Biochemist: The target is a thioredoxin domain-containing protein from a viral metagenome: MKYHRGTEKQKSSKPITIGLVYAEWCGHCQALKPEWEKLKETLSKNKKCNIFEVEDSDVNKDAKLKSVGKKINGGSIQVNGFPTLFKILNGNVEYYNGERTFDALLKWANRTFSYGGKTRKNRRNQVTRKNRV

The starting nanobody, numbered sequentially, is: QVQLQESGGGLVQAGGSLRLSCAASERISGTYVIGWFRQAPGREREFLAQINWRDGSTYYAESVKDRTTISRDNAKNTVYLEMNNLNADDTGIYFCAARRYNPRQYEYEYIYWGQGTQVTVSS

Backbone model:
Amino acid sequence: MKYHRGTEKQKSSKPITIGLVYAEWCGHCQALKPEWEKLKETLSKNKKCNIFEVEDSDVNKDAKLKSVGKKINGGSIQVNGFPTLFKILNGNVEYYNGERTFDALLKWANRTFSYGGKTRKNRRNQVTRKNRV
Amino acid sequence: QVQLQESGGGLVQAGGSLRLSCAASERISGTYVIGWFRQAPGREREFLAQINWRDGSTYYAESVKDRTTISRDNAKNTVYLEMNNLNADDTGIYFCAARRYNPRQYEYEYIYWGQGTQVTVSS
């Protein structure tokens, strides 16, 4: 199927990128795969999310990582092991190191909309513990 | 630093078998995983099999698992790859490689690589 390129939006106009760098031989990647597939299916319905994935032996791995990394202000995607799960939002990259279940991954992906946390709730614990004037 | 040397490549008839060796320059500690890869002309490097040196556990790529065996000889500091029922698609350079084992949440990259040994399958 051929898509019209000249008048379509740029390849990634969505504000959120959820990404995976993995290797075929990686046991933790194999264990992640069913959870990742569920996440991809769910996020495909989210108009704000772009899904990125690349396998370690892909001849275009470095070019693909460089391209998606252009969304990061002053940085790049760091890959020191597999799986590497990351989120790019507003020029910042966040690496995921929590539980690799669908529910936990989805909560992490959805937290991209919980910025602007009402600072008053976070502040009250610090006030009760801090020295007074 | 692990130095790796492959041997046992060459010309093999279709339907035949290969047996490759990967000798390490020094004793392989239980912190390593040793793997075999191959690369045909114009194709991506392909993972074949790996063995965890500590417990001898193995993992095989799905595409070759029914005809491939990885094994080790601790005394000789050597890892072997056997592959049966070869065809022309098995032609390529075969590499052994090593990485550190990590029992935690991620696997380290393969960073120590041999020079490779050519395998050519003829009809």

Structural biologist: The structures and binding effects here, however plausible, are computed rather than measured.

Biochemist: Is predicted binding preserved, improved or reduced following Y59R/Y110H?

Structural biologist: Improved, so this becomes the working design. Both binder tyrosines lay against target Trp25; now Arg59 only grazes it, while His110 hydrogen-bonds to the backbone of target Asn80. The pose shifts, bringing binder Ala97 against Trp25, so the gain may reflect a reseated interface.

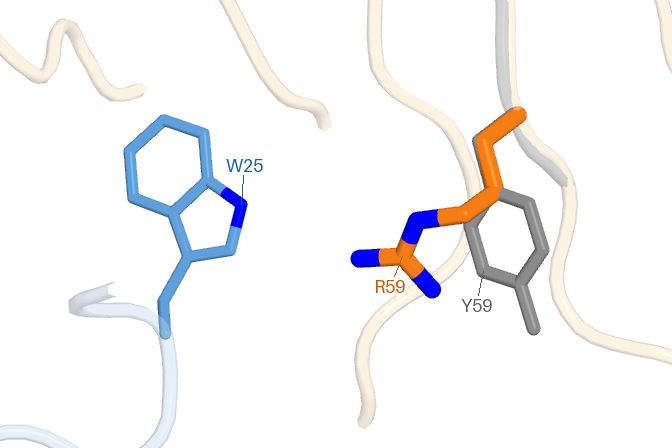
Y59R near target Trp25, with the old side chain gray, the new one orange and the target blue. Dashes in these pictures mark polar contacts in a single prediction; the description keeps to bonds found in a majority of the models.

Biochemist: True or false: with A97V/I111L, predicted binding falls below the working design's.

Structural biologist: True, far below. Binder Ala97 and Ile111 both touch target Trp25, and Ile111 also meets target Phe82. The variant has no reliable pose; perhaps this snug region needs the right shape as well as hydrophobicity.

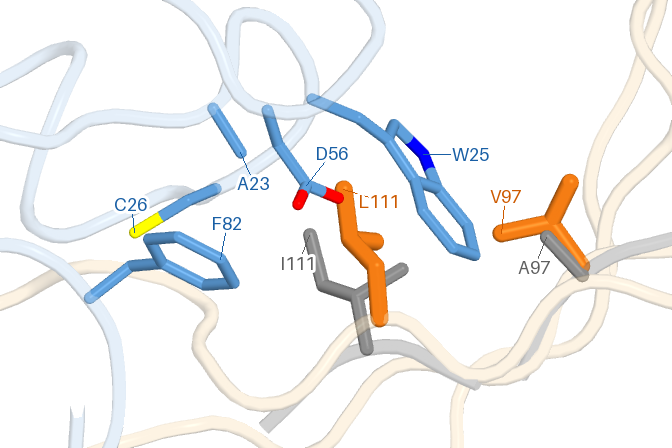
A97V/I111L overlaid on the earlier pose, near target Trp25 and Phe82.

Biochemist: Judge V33I/Y108F: does modelled binding drop?

Structural biologist: Yes, sharply, and no dependable pose emerges. Phenylalanine lacks the hydroxyl that lets binder Tyr108 hydrogen-bond to target Asn97, while isoleucine adds bulk where binder Val33 meets target Trp25. Either could be responsible.

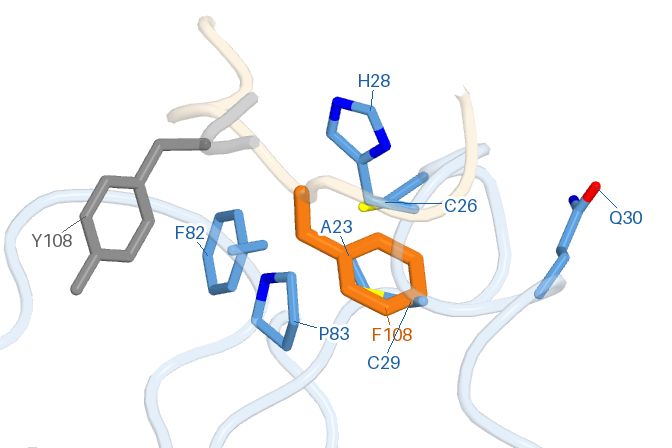
Y108F overlaid on the earlier pose, near target Phe82 and Pro83.

Biochemist: Claim: R59Y/E107D is a better predicted binder than the working design. Agree or disagree?

Structural biologist: Disagree; it comes out far worse, with no clear placement. Binder Arg59 only brushes target Trp25, and binder Glu107 bonds to target Arg100 through its own backbone, so these contacts don't explain the loss.

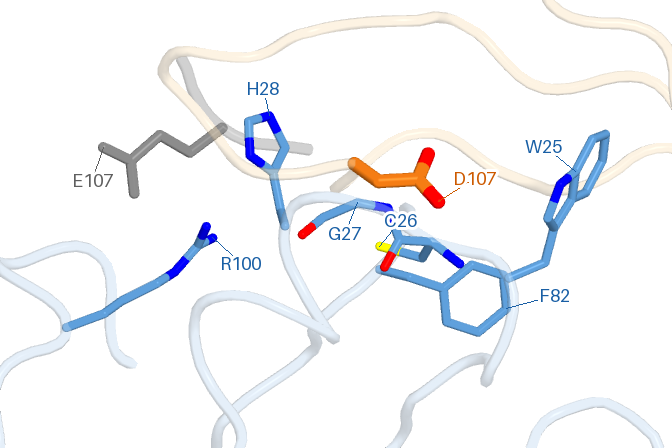
E107D overlaid on the earlier pose, near target His28 and Arg100.

Biochemist: Would E107D/Y108Q be worth keeping?

Structural biologist: Yes, predicted binding improves, and both mutations carry forward. Binder Asp107 keeps the backbone bond to target Arg100. Binder Gln108 still rests on target Gly81 and Phe82, but trades the hydrogen bond with Asn97 for bonds to Thr84 and the Pro83 backbone. A flexible amide may suit these polar groups better than a ring.

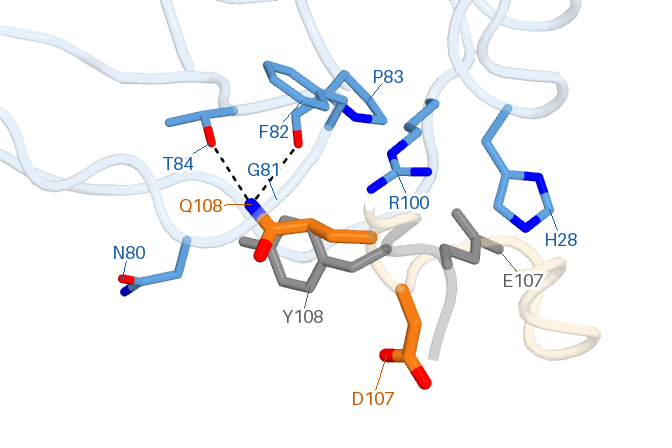
E107D/Y108Q with target Phe82, Pro83, Thr84 and Arg100.

Biochemist: Does A97L/E109Q preserve, improve or reduce computed binding?

Structural biologist: It reduces it greatly, leaving no trustworthy pose. Binder Glu109 hydrogen-bonds to the backbone of target Gly27 and His28, at the start of a helix, where negative charge is often favorable. Glutamine removes that charge, and leucine may crowd target Trp25; this trial can't separate the two.

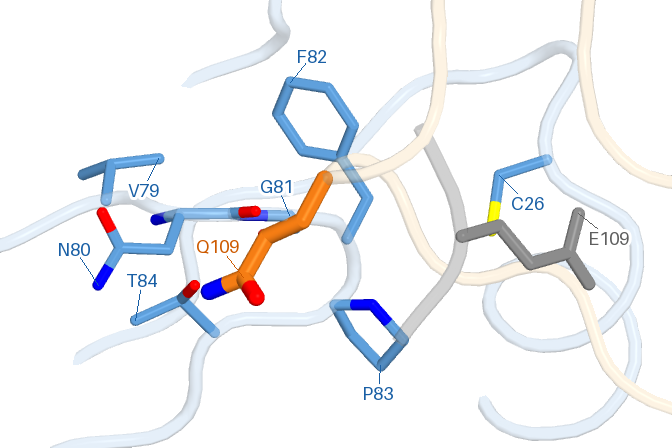
E109Q overlaid on the earlier pose, near target Cys26 and Phe82.

Biochemist: True or false: with R104Y/Y106Q, the nanobody is expected to bind less well.

Structural biologist: False; it's predicted to bind better, so both stay. The backbone hydrogen bond to target His28 passes from binder position 104 to 106, and Tyr104 makes no lasting contact. The old Tyr106 contacts with target Gly98, Glu99 and Arg100 disappear, suggesting that the binder's CDR3 loop settles differently.

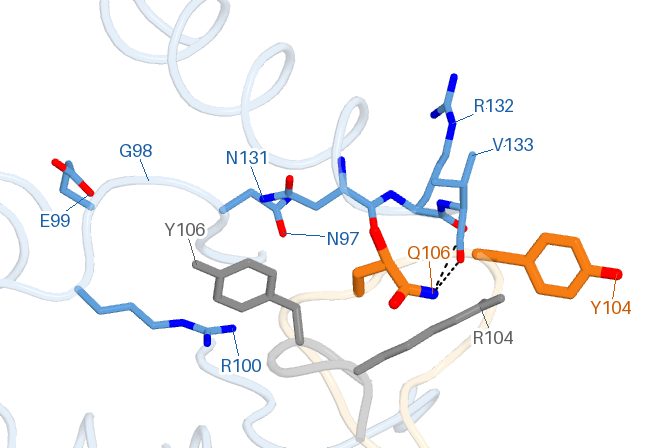
R104Y/Y106Q with target Gly98, Glu99 and Arg100.

Biochemist: Judge Q106Y/E109P: does predicted binding drop?

Structural biologist: Yes, it drops, and the pose changes. Binder Tyr106 reaches target Pro83 and Asn97, but Pro109 loses glutamate's hydrogen bonds to target Gly27, His28 and Phe82. Proline has neither a carboxylate nor a backbone NH, which plausibly outweighs the new contacts.

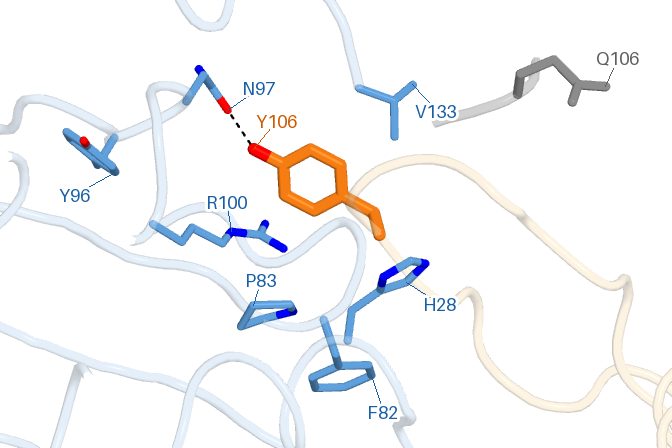
Q106Y near target Pro83 and Asn97, with the old binder overlaid on the new pose.

Biochemist: Claim: G35D/I111F beats the working design. Agree or disagree?

Structural biologist: Disagree; modelled binding is much worse, without a settled pose. Binder Gly35 and Ile111 both border target Trp25. I suspect that a charge beside that ring, a bulkier neighbor, or both fit poorly.

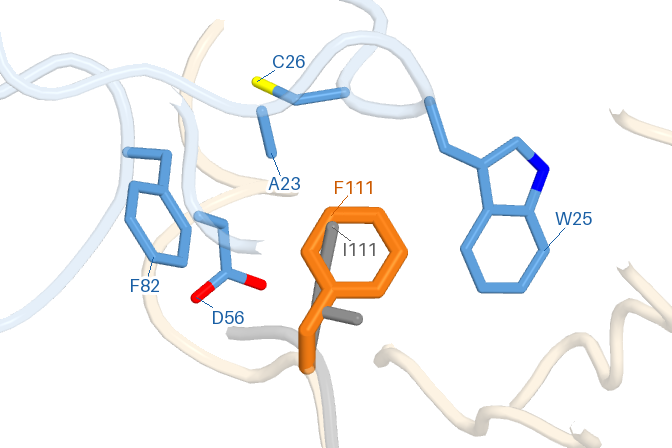
I111F overlaid on the earlier pose, near target Trp25 and Phe82.

Biochemist: If Q108P/I111V were adopted, would it help?

Structural biologist: No, predicted binding declines steeply and the placement is uncertain. Proline cannot donate binder Gln108's hydrogen bond to the target Pro83 backbone, and valine offers less surface to target Trp25 and Phe82. Both could contribute.

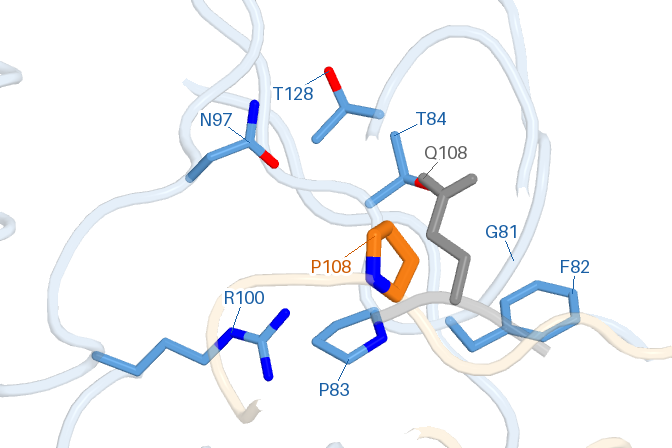
Q108P with target Gly81, Phe82 and Pro83.

Biochemist: Is computed binding preserved, improved or reduced following R99S/Q106Y?

Structural biologist: Greatly reduced. Binder Ser99 still touches target Trp25 but loses arginine's hydrogen bond to its backbone, probably for lack of reach. Binder Tyr106 merely skims target His28, where Gln106 made a backbone bond, and binder Arg45 leaves target Ser57.

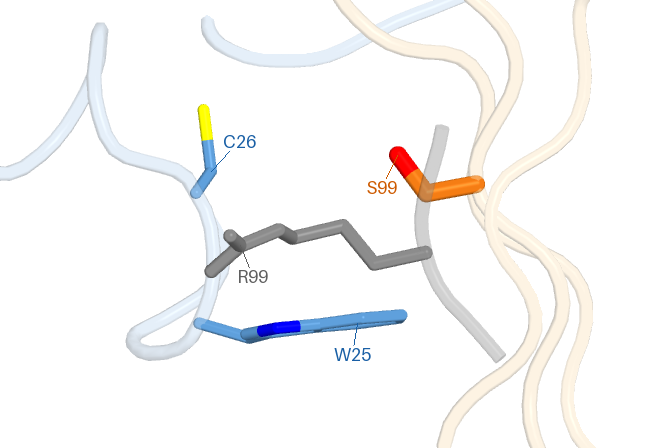
R99S with target Trp25 and Cys26.

Biochemist: True or false: with V33F/R99K, predicted binding falls short of the working design's.

Structural biologist: False; it improves, and both are kept. Binder Phe33 lies against target Trp25 as valine did, and binder Lys99 retains arginine's packing and hydrogen bond there. The larger ring may cover the tryptophan better, but the unchanged contacts don't settle it.

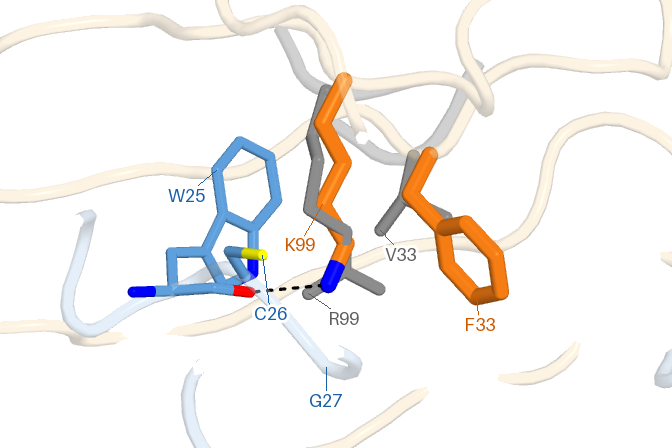
V33F/R99K with target Trp25, Cys26 and Gly27.

Biochemist: Judge A97I/D107N: does modelled binding drop?

Structural biologist: Yes, a long way. In the working design, binder Asp107 forms a salt bridge with target Arg100, which neutral asparagine loses despite keeping the backbone bond. Binder Ile97 touches target Trp25, but Ile111 no longer does, suggesting crowding.

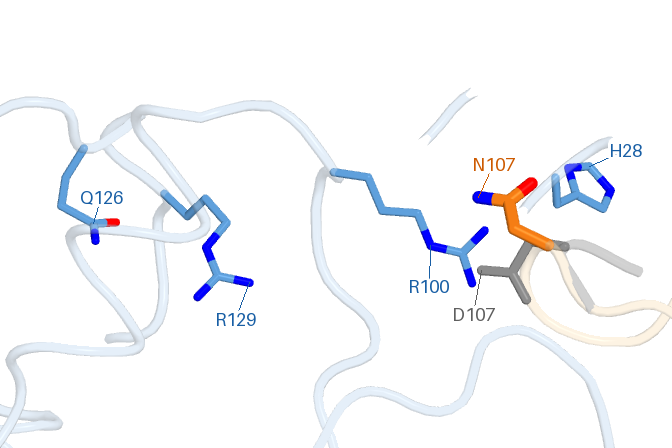
D107N with target His28 and Arg100.

Biochemist: Claim: D107P/I111A improves on the working design. Agree or disagree?

Structural biologist: Disagree; it's predicted to bind far worse, with no reliable pose. Proline removes the charge that pairs with target Arg100, and alanine removes most of the side chain lying against target Trp25 and Phe82. Either loss could matter.

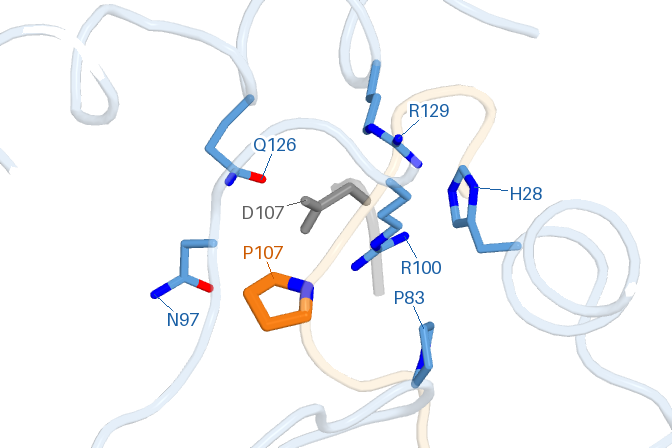
D107P overlaid on the earlier pose, near target His28 and Arg100.

Biochemist: Would R59S/A97G be worth adopting?

Structural biologist: Not especially; predicted binding barely changes, so the working design stands. Binder Ser59 has no stable contact, and Gly97 only grazes target Trp25. Binder Phe47 leaves that ring while binder Trp113 meets it, which may compensate.

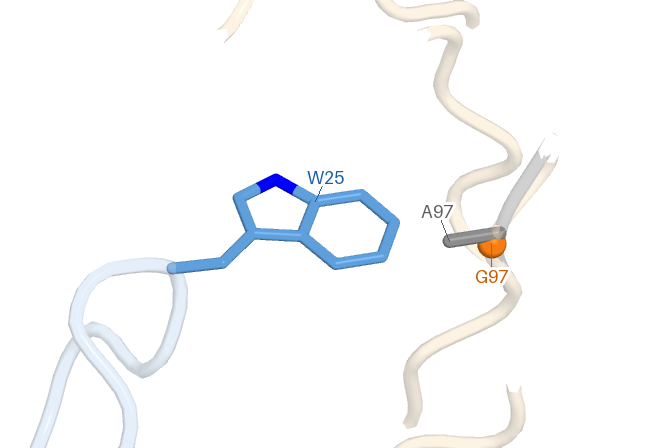
A97G with target Trp25.

Biochemist: Does G35P/H110R preserve, improve or reduce expected binding?

Structural biologist: It reduces it severely, and no convincing pose remains. Proline may distort the binder's strand beside target Trp25, while arginine may not reproduce binder His110's hydrogen bond to the target Asn80 backbone.

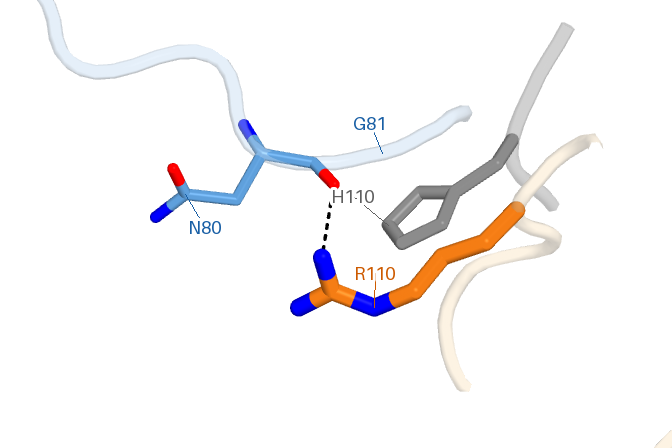
H110R with target Asn80 and Gly81.

Biochemist: Which design is best overall?

Structural biologist: The one carrying V33F/Y59R/R99K/R104Y/Y106Q/E107D/Y108Q/Y110H, which has a confidently modelled interface and is predicted to bind far better than the start: QVQLQESGGGLVQAGGSLRLSCAASERISGTYFIGWFRQAPGREREFLAQINWRDGSTRYAESVKDRTTISRDNAKNTVYLEMNNLNADDTGIYFCAAKRYNPYQQDQEHIYWGQGTQVTVSS

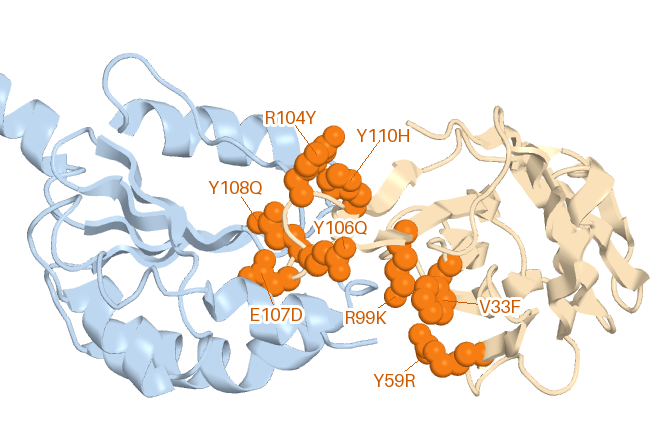
The final complex, with the target pale blue, the binder pale orange and side chains that differ from the start as orange spheres.

Biochemist: So what does this target want from a binder?

Structural biologist: The predictions favor a fitted, mostly hydrophobic cradle for target Trp25, built from binder Phe33, Phe37, Phe47, Ala97 and Ile111. Binder Gln50 and a long donor at 99, such as lysine, add hydrogen bonds to that residue.

They also favor a polar run in the binder's CDR3: an acid at 107 for target Arg100, glutamine at 108 for the target Pro83 backbone, glutamate at 109 for the backbone of target Gly27 and His28, and histidine at 110 for that of target Asn80.

Because the mutations come in pairs, individual blame is an inference. Still, the predictions argue against anything larger than alanine at binder position 97, replacing Ile111 or Gly35, returning tyrosine to 106, neutralizing either acid, or putting proline at 107 through 109.